Antibody Fv variants against a Bacillaceae DUF2140 domain-containing protein

Target, a DUF2140 domain-containing protein from Bacillaceae: MLDKFKQKFNEISKNGVTVPIKPVMLEQLIKRQSGQKDIKVEITTGHLNIRGTTDKNISYMISLKPIHMEKRMIIFEIESLNPTDMNKDEIKILNSPPFSDSTNQTVKMDFNSWDIVKKIPVGKIKSYEMNDGTIKLTLSL

Starting Fv, each chain numbered sequentially (H: marks heavy, L: light, and target residues have no prefix): VH: QVQLQESGPGLVKPSQTLSLTCSFSGFSLSTQSVGVGWIRQPSGKGLEWLAHIDWDDSKHYNPSLKSRLTISKDTSKNQVSLKITSVTAADTAVYFCARLASAFSYFKSWGQGTLVTVSS VL: DIQMTQSTSSLSASVGDRVTITCRASQSVSNVLNWYQQKPGKAVKLLIYWADILYSGVPSRFSGSGSGTDYTLTISSLQQEDFATYFCQQSSSLPWTFGQGTKLEIK

All structures and binding effects described here come from prediction, not from measurement.

Mutant 1. H:Tyr106Leu replaces a CDR-H3 tyrosine that lies against the target's Glu42 and hydrogen-bonds to it. The mutant is far inferior by the score to the starting Fv, which remains the parent sequence. No reliable binding pose emerges. Leucine has neither the ring nor the hydroxyl, so it probably cannot hold the carboxylate in the same way.

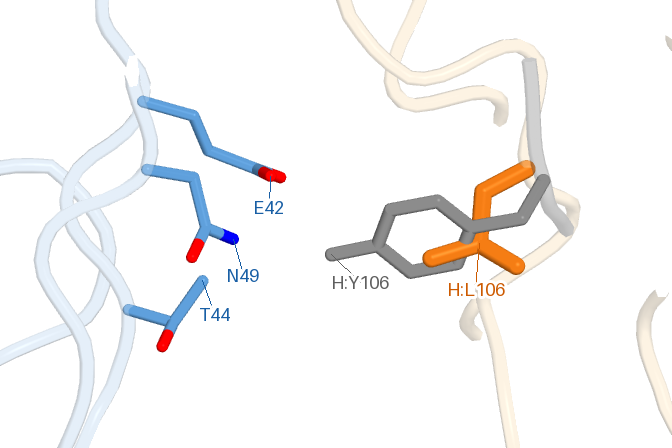
H:Tyr106Leu overlaid on the parent pose, with the old side chain gray, the new one orange, and the target's Glu42, Thr44 and Asn49 blue. Only one of the repeated predictions is pictured each time, with dashes for its possible hydrogen bonds; the text goes by what most predictions agree on, which may be fewer bonds.

Mutant 2. L:Asn31Thr in CDR-L1 is paired with L:Ser56Thr in CDR-L2. The asparagine touches and hydrogen-bonds to Asn82, and the serine rests on Thr45. The pair underperforms heavily in silico, and its placement is uncertain. Threonine's branched side chain may fit poorly against either target loop.

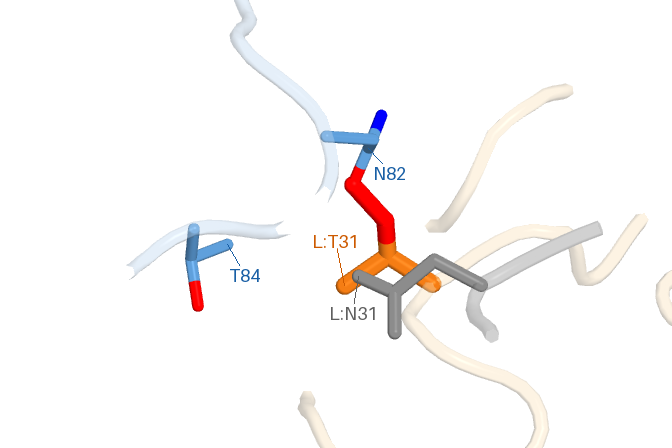
L:Asn31Thr beside the target's Asn82 and Thr84.

Mutant 3. L:Asn31Leu changes only the hydrogen-bond partner of Asn82. It is inferior to the parent sequence by the score and gives no dependable pose. Leucine is similar in size but nonpolar, which suggests that the amide matters.

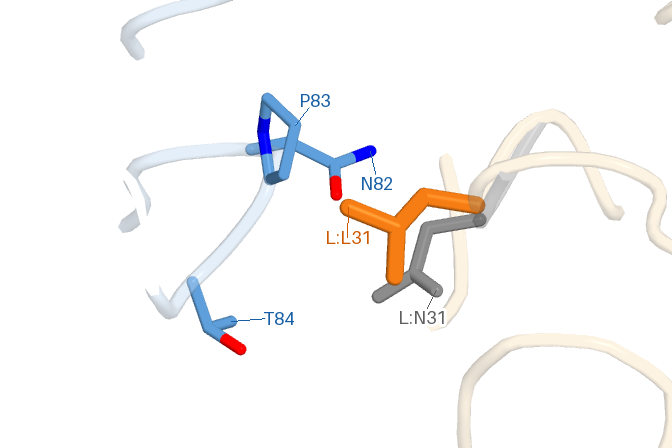
L:Asn31Leu overlaid on the parent pose, near the target's Asn82, Pro83 and Thr84.

Mutant 4. H:Ala103Tyr and L:Trp50Tyr come together. The CDR-H3 alanine touches Lys40 and hydrogen-bonds through its backbone to Arg51, while the CDR-L2 tryptophan covers Met61. In silico the mutant greatly underperforms, with no settled pose. A ring at H:103 may crowd the target's strands, though the smaller aromatic at L:50 could also contribute.

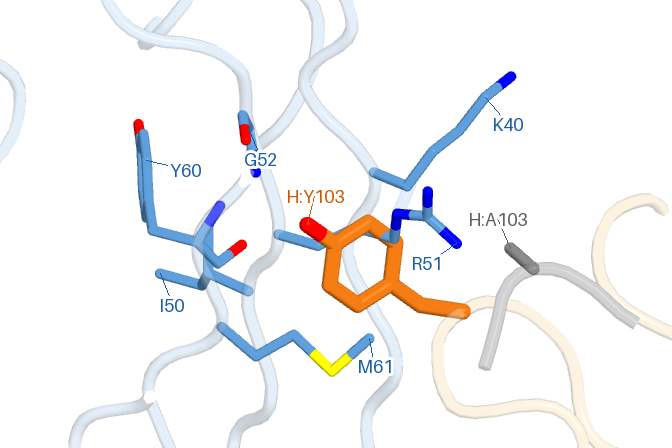
H:Ala103Tyr overlaid on the parent pose, among target residues including Lys40, Arg51 and Met61.

Mutant 5. H:Ser33Asn alters a CDR-H1 serine that only grazes Lys40. It outperforms the parent sequence in silico and is carried forward. The asparagine hydrogen-bonds to Glu27 on a target helix, probably because its amide reaches farther than the serine hydroxyl.

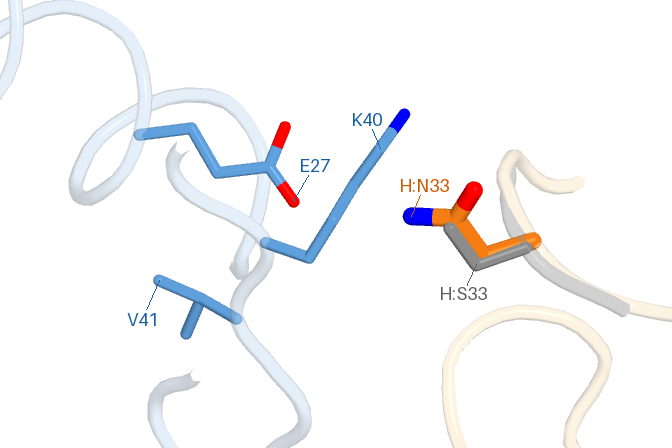
H:Ser33Asn with the target's Glu27, Lys40 and Val41.

Mutant 6. H:Arg99Lys and H:Tyr106Phe change two CDR-H3 residues, one salt-bridged to Asp132 and the other hydrogen-bonded to Glu42. By the score the result is far inferior, and the complex cannot be modelled confidently. Charge and aromaticity are preserved, so the guanidinium group, the hydroxyl or both may be needed.

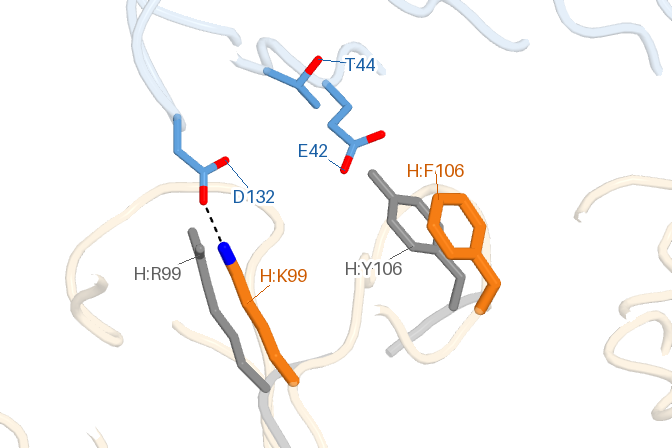
H:Tyr106Phe and H:Arg99Lys with the target's Glu42, Thr44 and Asp132.

Mutant 7. H:Gln32Leu accompanies L:Tyr49Glu. The CDR-H1 glutamine hydrogen-bonds to Glu27, and the framework tyrosine to the target's Asn49. This mutant underperforms by a wide margin in silico and has no trustworthy pose. Leucine cannot make the first bond, and glutamate may be too short for the second.

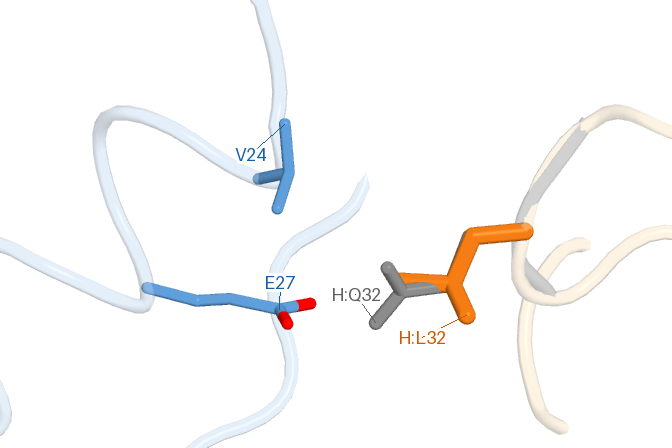
H:Gln32Leu overlaid on the parent pose, near the target's Val24 and Glu27.

Mutant 8. H:Phe104Leu swaps the CDR-H3 ring that lies across Lys40, Val41, Glu42, Asn49, Ile50, Arg51 and Met61. It is far inferior by the score, leaving the pose unresolved. Hydrophobicity alone seems insufficient here, since a broad, flat ring can cover neighbouring strands in a way leucine cannot.

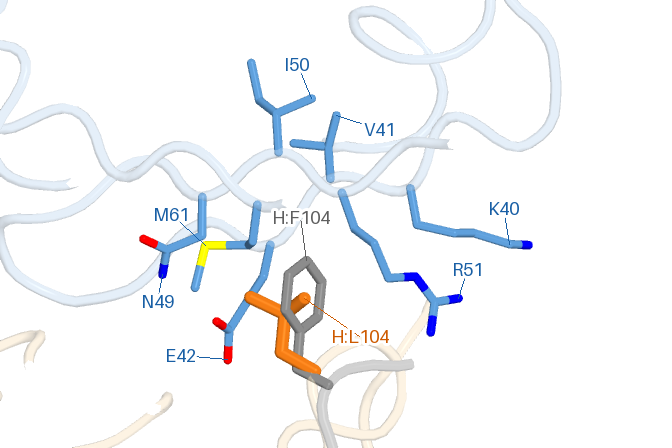
H:Phe104Leu with the target's Lys40 to Glu42, Asn49 to Arg51, and Met61.

Mutant 9. L:Val32Ile enlarges a CDR-L1 residue that has no persistent contact with the target. The swap underperforms in silico. Isoleucine makes no lasting contact either, so the contacts do not explain the result.

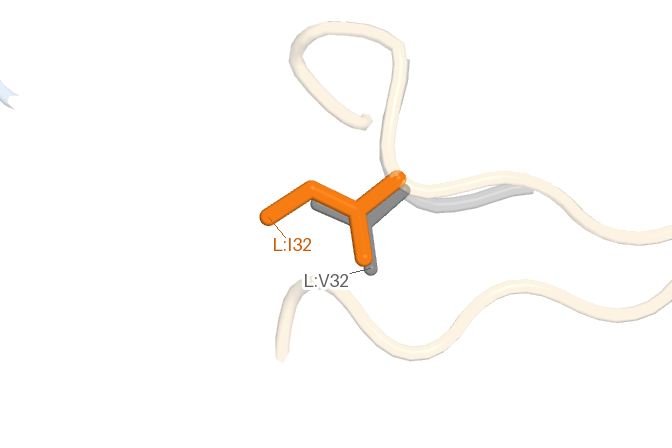
L:Val32Ile, with no target residue near enough to draw.

Mutant 10. H:Ala103Val adds two methyl groups to the residue that touches Lys40 and bonds through its backbone to Arg51. The mutant is far inferior by the score and cannot be placed reliably. A backbone hydrogen bond requires a close approach, which the added bulk probably obstructs.

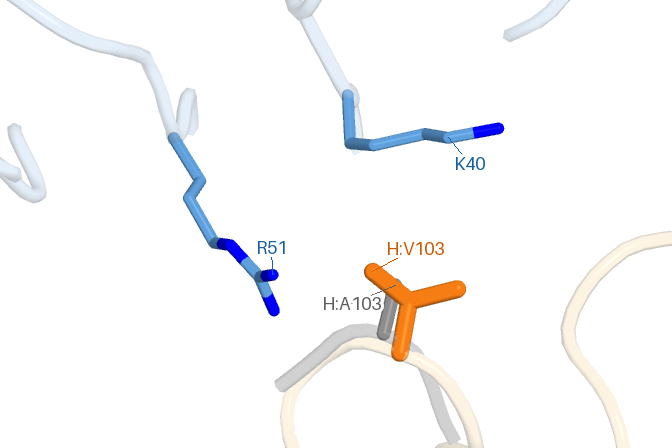
H:Ala103Val beside the target's Lys40 and Arg51.

Mutant 11. H:Phe104Val replaces the ring spanning the target's strands, and L:Leu54Asn replaces a CDR-L2 residue that just brushes His47. Together they underperform severely in silico, without a credible pose. Loss of the ring is the likelier cause given mutant 8, although these swaps are not separated.

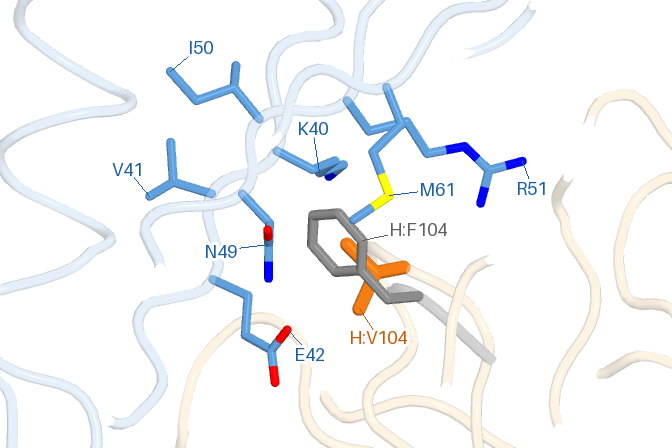
H:Phe104Val among target residues including Lys40, Glu42, Asn49 and Arg51.

Mutant 12. H:Ser105Arg in CDR-H3 is combined with L:Asp52Ser in CDR-L2. The old serine has no stable target contact, and the aspartate hydrogen-bonds to Ser80. The mutant is superior by the score, and both swaps join the parent sequence. H:Arg105 sits near the similarly charged Arg51, L:Ser52 scarcely reaches Ser80, and L:Ile53 loses its own contact with Ser80. These changes do not account for the gain.

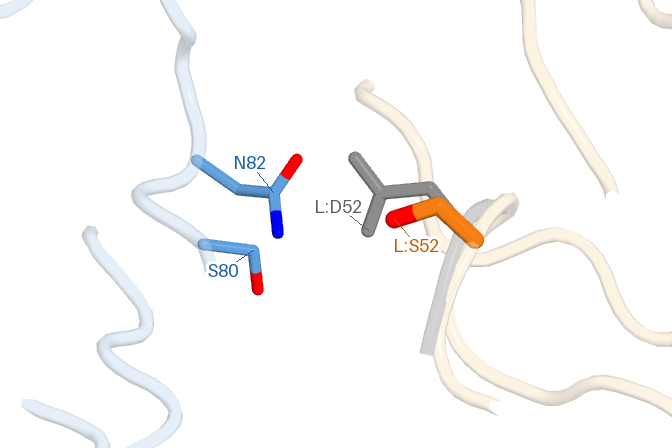
L:Asp52Ser with the target's Ser80 and Asn82.

Mutant 13. L:Ser56Met lengthens a residue that now only skims Thr45. It underperforms the new parent sequence greatly in silico. Methionine does settle against Thr45, but H:Ala103 and H:Phe104 lose contact with Lys40, and H:Lys108 loses its salt bridge to Glu42. The longer side chain may shift the Fv, gaining a local contact at the expense of CDR-H3.

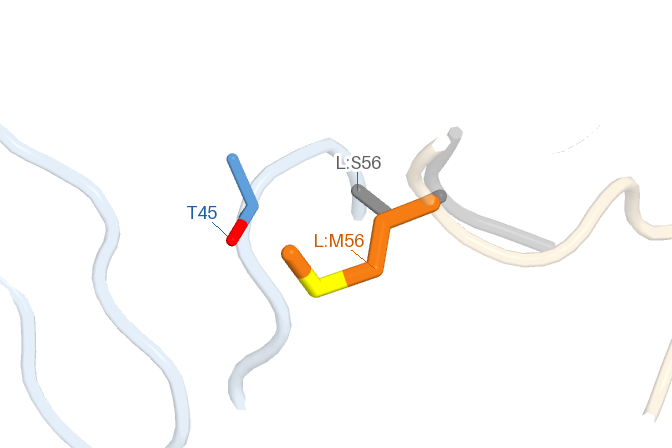
L:Ser56Met beside the target's Thr45.

Mutant 14. H:Arg99Met and H:Tyr106Asp replace the partners of Asp132 and Glu42, respectively. The score marks this pair as far inferior. Methionine makes no consistent contact, and aspartate puts a negative charge near Glu42. L:Tyr49 picks up Glu42 and L:Ser52 bonds to Asn82, but H:Gln32 releases Glu27, and H:Ala103 and H:Phe104 leave Lys40. The lost salt bridge and the new repulsion plausibly both contribute.

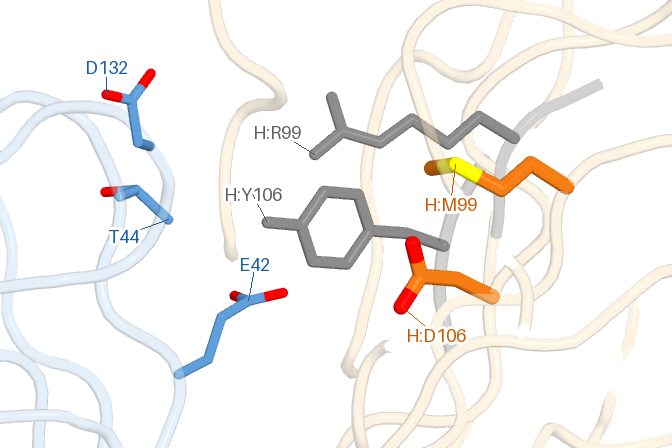
H:Tyr106Asp and H:Arg99Met with the target's Glu42, Thr44 and Asp132.

Mutant 15. H:Ala103Glu and H:Phe104Leu alter adjacent residues that both contact Lys40 and Arg51. The mutant underperforms sharply in silico, and no firm pose is found. The leucine swap is already costly alone in mutant 8, and offering an acid to those basic target residues does not rescue it.

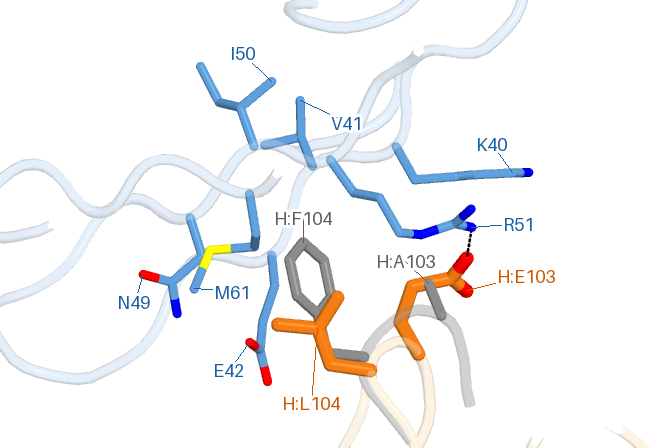
H:Phe104Leu and H:Ala103Glu among target residues including Lys40, Glu42, Arg51 and Met61.

Mutant 16. H:Ala103Asp comes with L:Ile53Glu. The alanine meets Lys40 and Arg51, while the CDR-L2 isoleucine nestles against His47, Met61 and Ser63. By the score this mutant is far inferior, with its pose undetermined. Either carboxylate may be hard to accommodate where a nonpolar side chain fits closely.

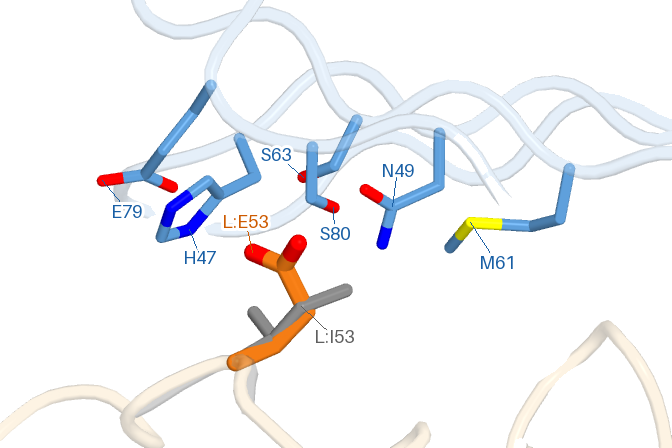
L:Ile53Glu overlaid on the parent pose, near target residues including His47, Met61, Ser63 and Glu79.

Mutant 17. H:Arg105Tyr replaces the positive charge near Arg51, and L:Leu54Gln changes the residue that lightly touches His47. The pair outperforms the parent sequence in silico, and both swaps are kept. Tyrosine lies against Arg51 and hydrogen-bonds to it, while glutamine still only brushes His47. Trading repulsion for direct contact is a plausible reason, but neither swap is tested alone.

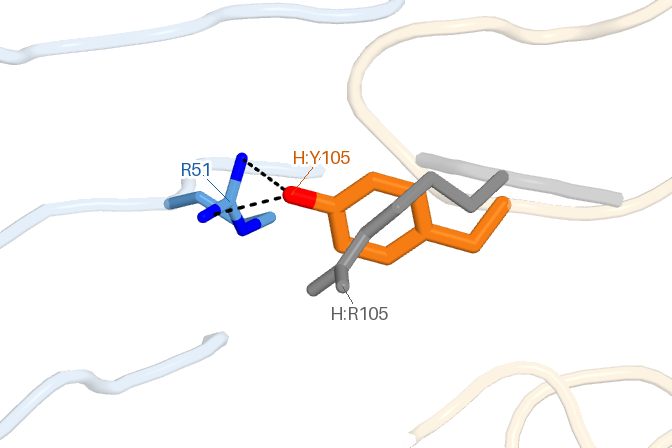
H:Arg105Tyr beside the target's Arg51.

Mutant 17 is the best of the series, far superior to the start by the score and with a confidently predicted interface. It differs from the start by H:Ser33Asn, H:Ser105Tyr, L:Asp52Ser and L:Leu54Gln.

Final Fv: VH: QVQLQESGPGLVKPSQTLSLTCSFSGFSLSTQNVGVGWIRQPSGKGLEWLAHIDWDDSKHYNPSLKSRLTISKDTSKNQVSLKITSVTAADTAVYFCARLASAFYYFKSWGQGTLVTVSS VL: DIQMTQSTSSLSASVGDRVTITCRASQSVSNVLNWYQQKPGKAVKLLIYWASIQYSGVPSRFSGSGSGTDYTLTISSLQQEDFATYFCQQSSSLPWTFGQGTKLEIK

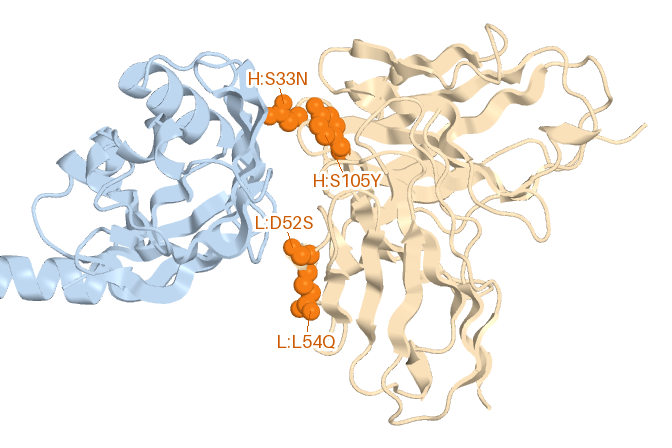
The whole final complex, with the target pale blue, the binder pale orange and the side chains that differ from the start as orange spheres.

The predictions favor a binder whose CDR-H3 lies close against the target's strands. Single swaps support a small alanine at H:103, a phenylalanine ring at H:104 and a tyrosine at H:106 facing Glu42. They also support amides at H:33 for Glu27 and at L:31 for Asn82, and a small residue at L:56 by Thr45.

Other preferences rest on paired swaps or modelled contacts alone. These include H:Arg99 and H:Lys108 as positive partners for the acidic patch of Asp132 and Glu42, H:Tyr105 against Arg51, and hydrogen bonds from H:Gln32 to Glu27 and from L:Tyr49 to the target's Asn49. L:Trp50 and L:Ile53 supply nonpolar cover around Met61.

The predictions disfavor added bulk at H:103, L:32 or L:56, aliphatic replacements for the rings at H:104 and H:106, and a nonpolar residue at L:31. Every mutant that introduces an acid at the interface also fares poorly, though each carries a second swap.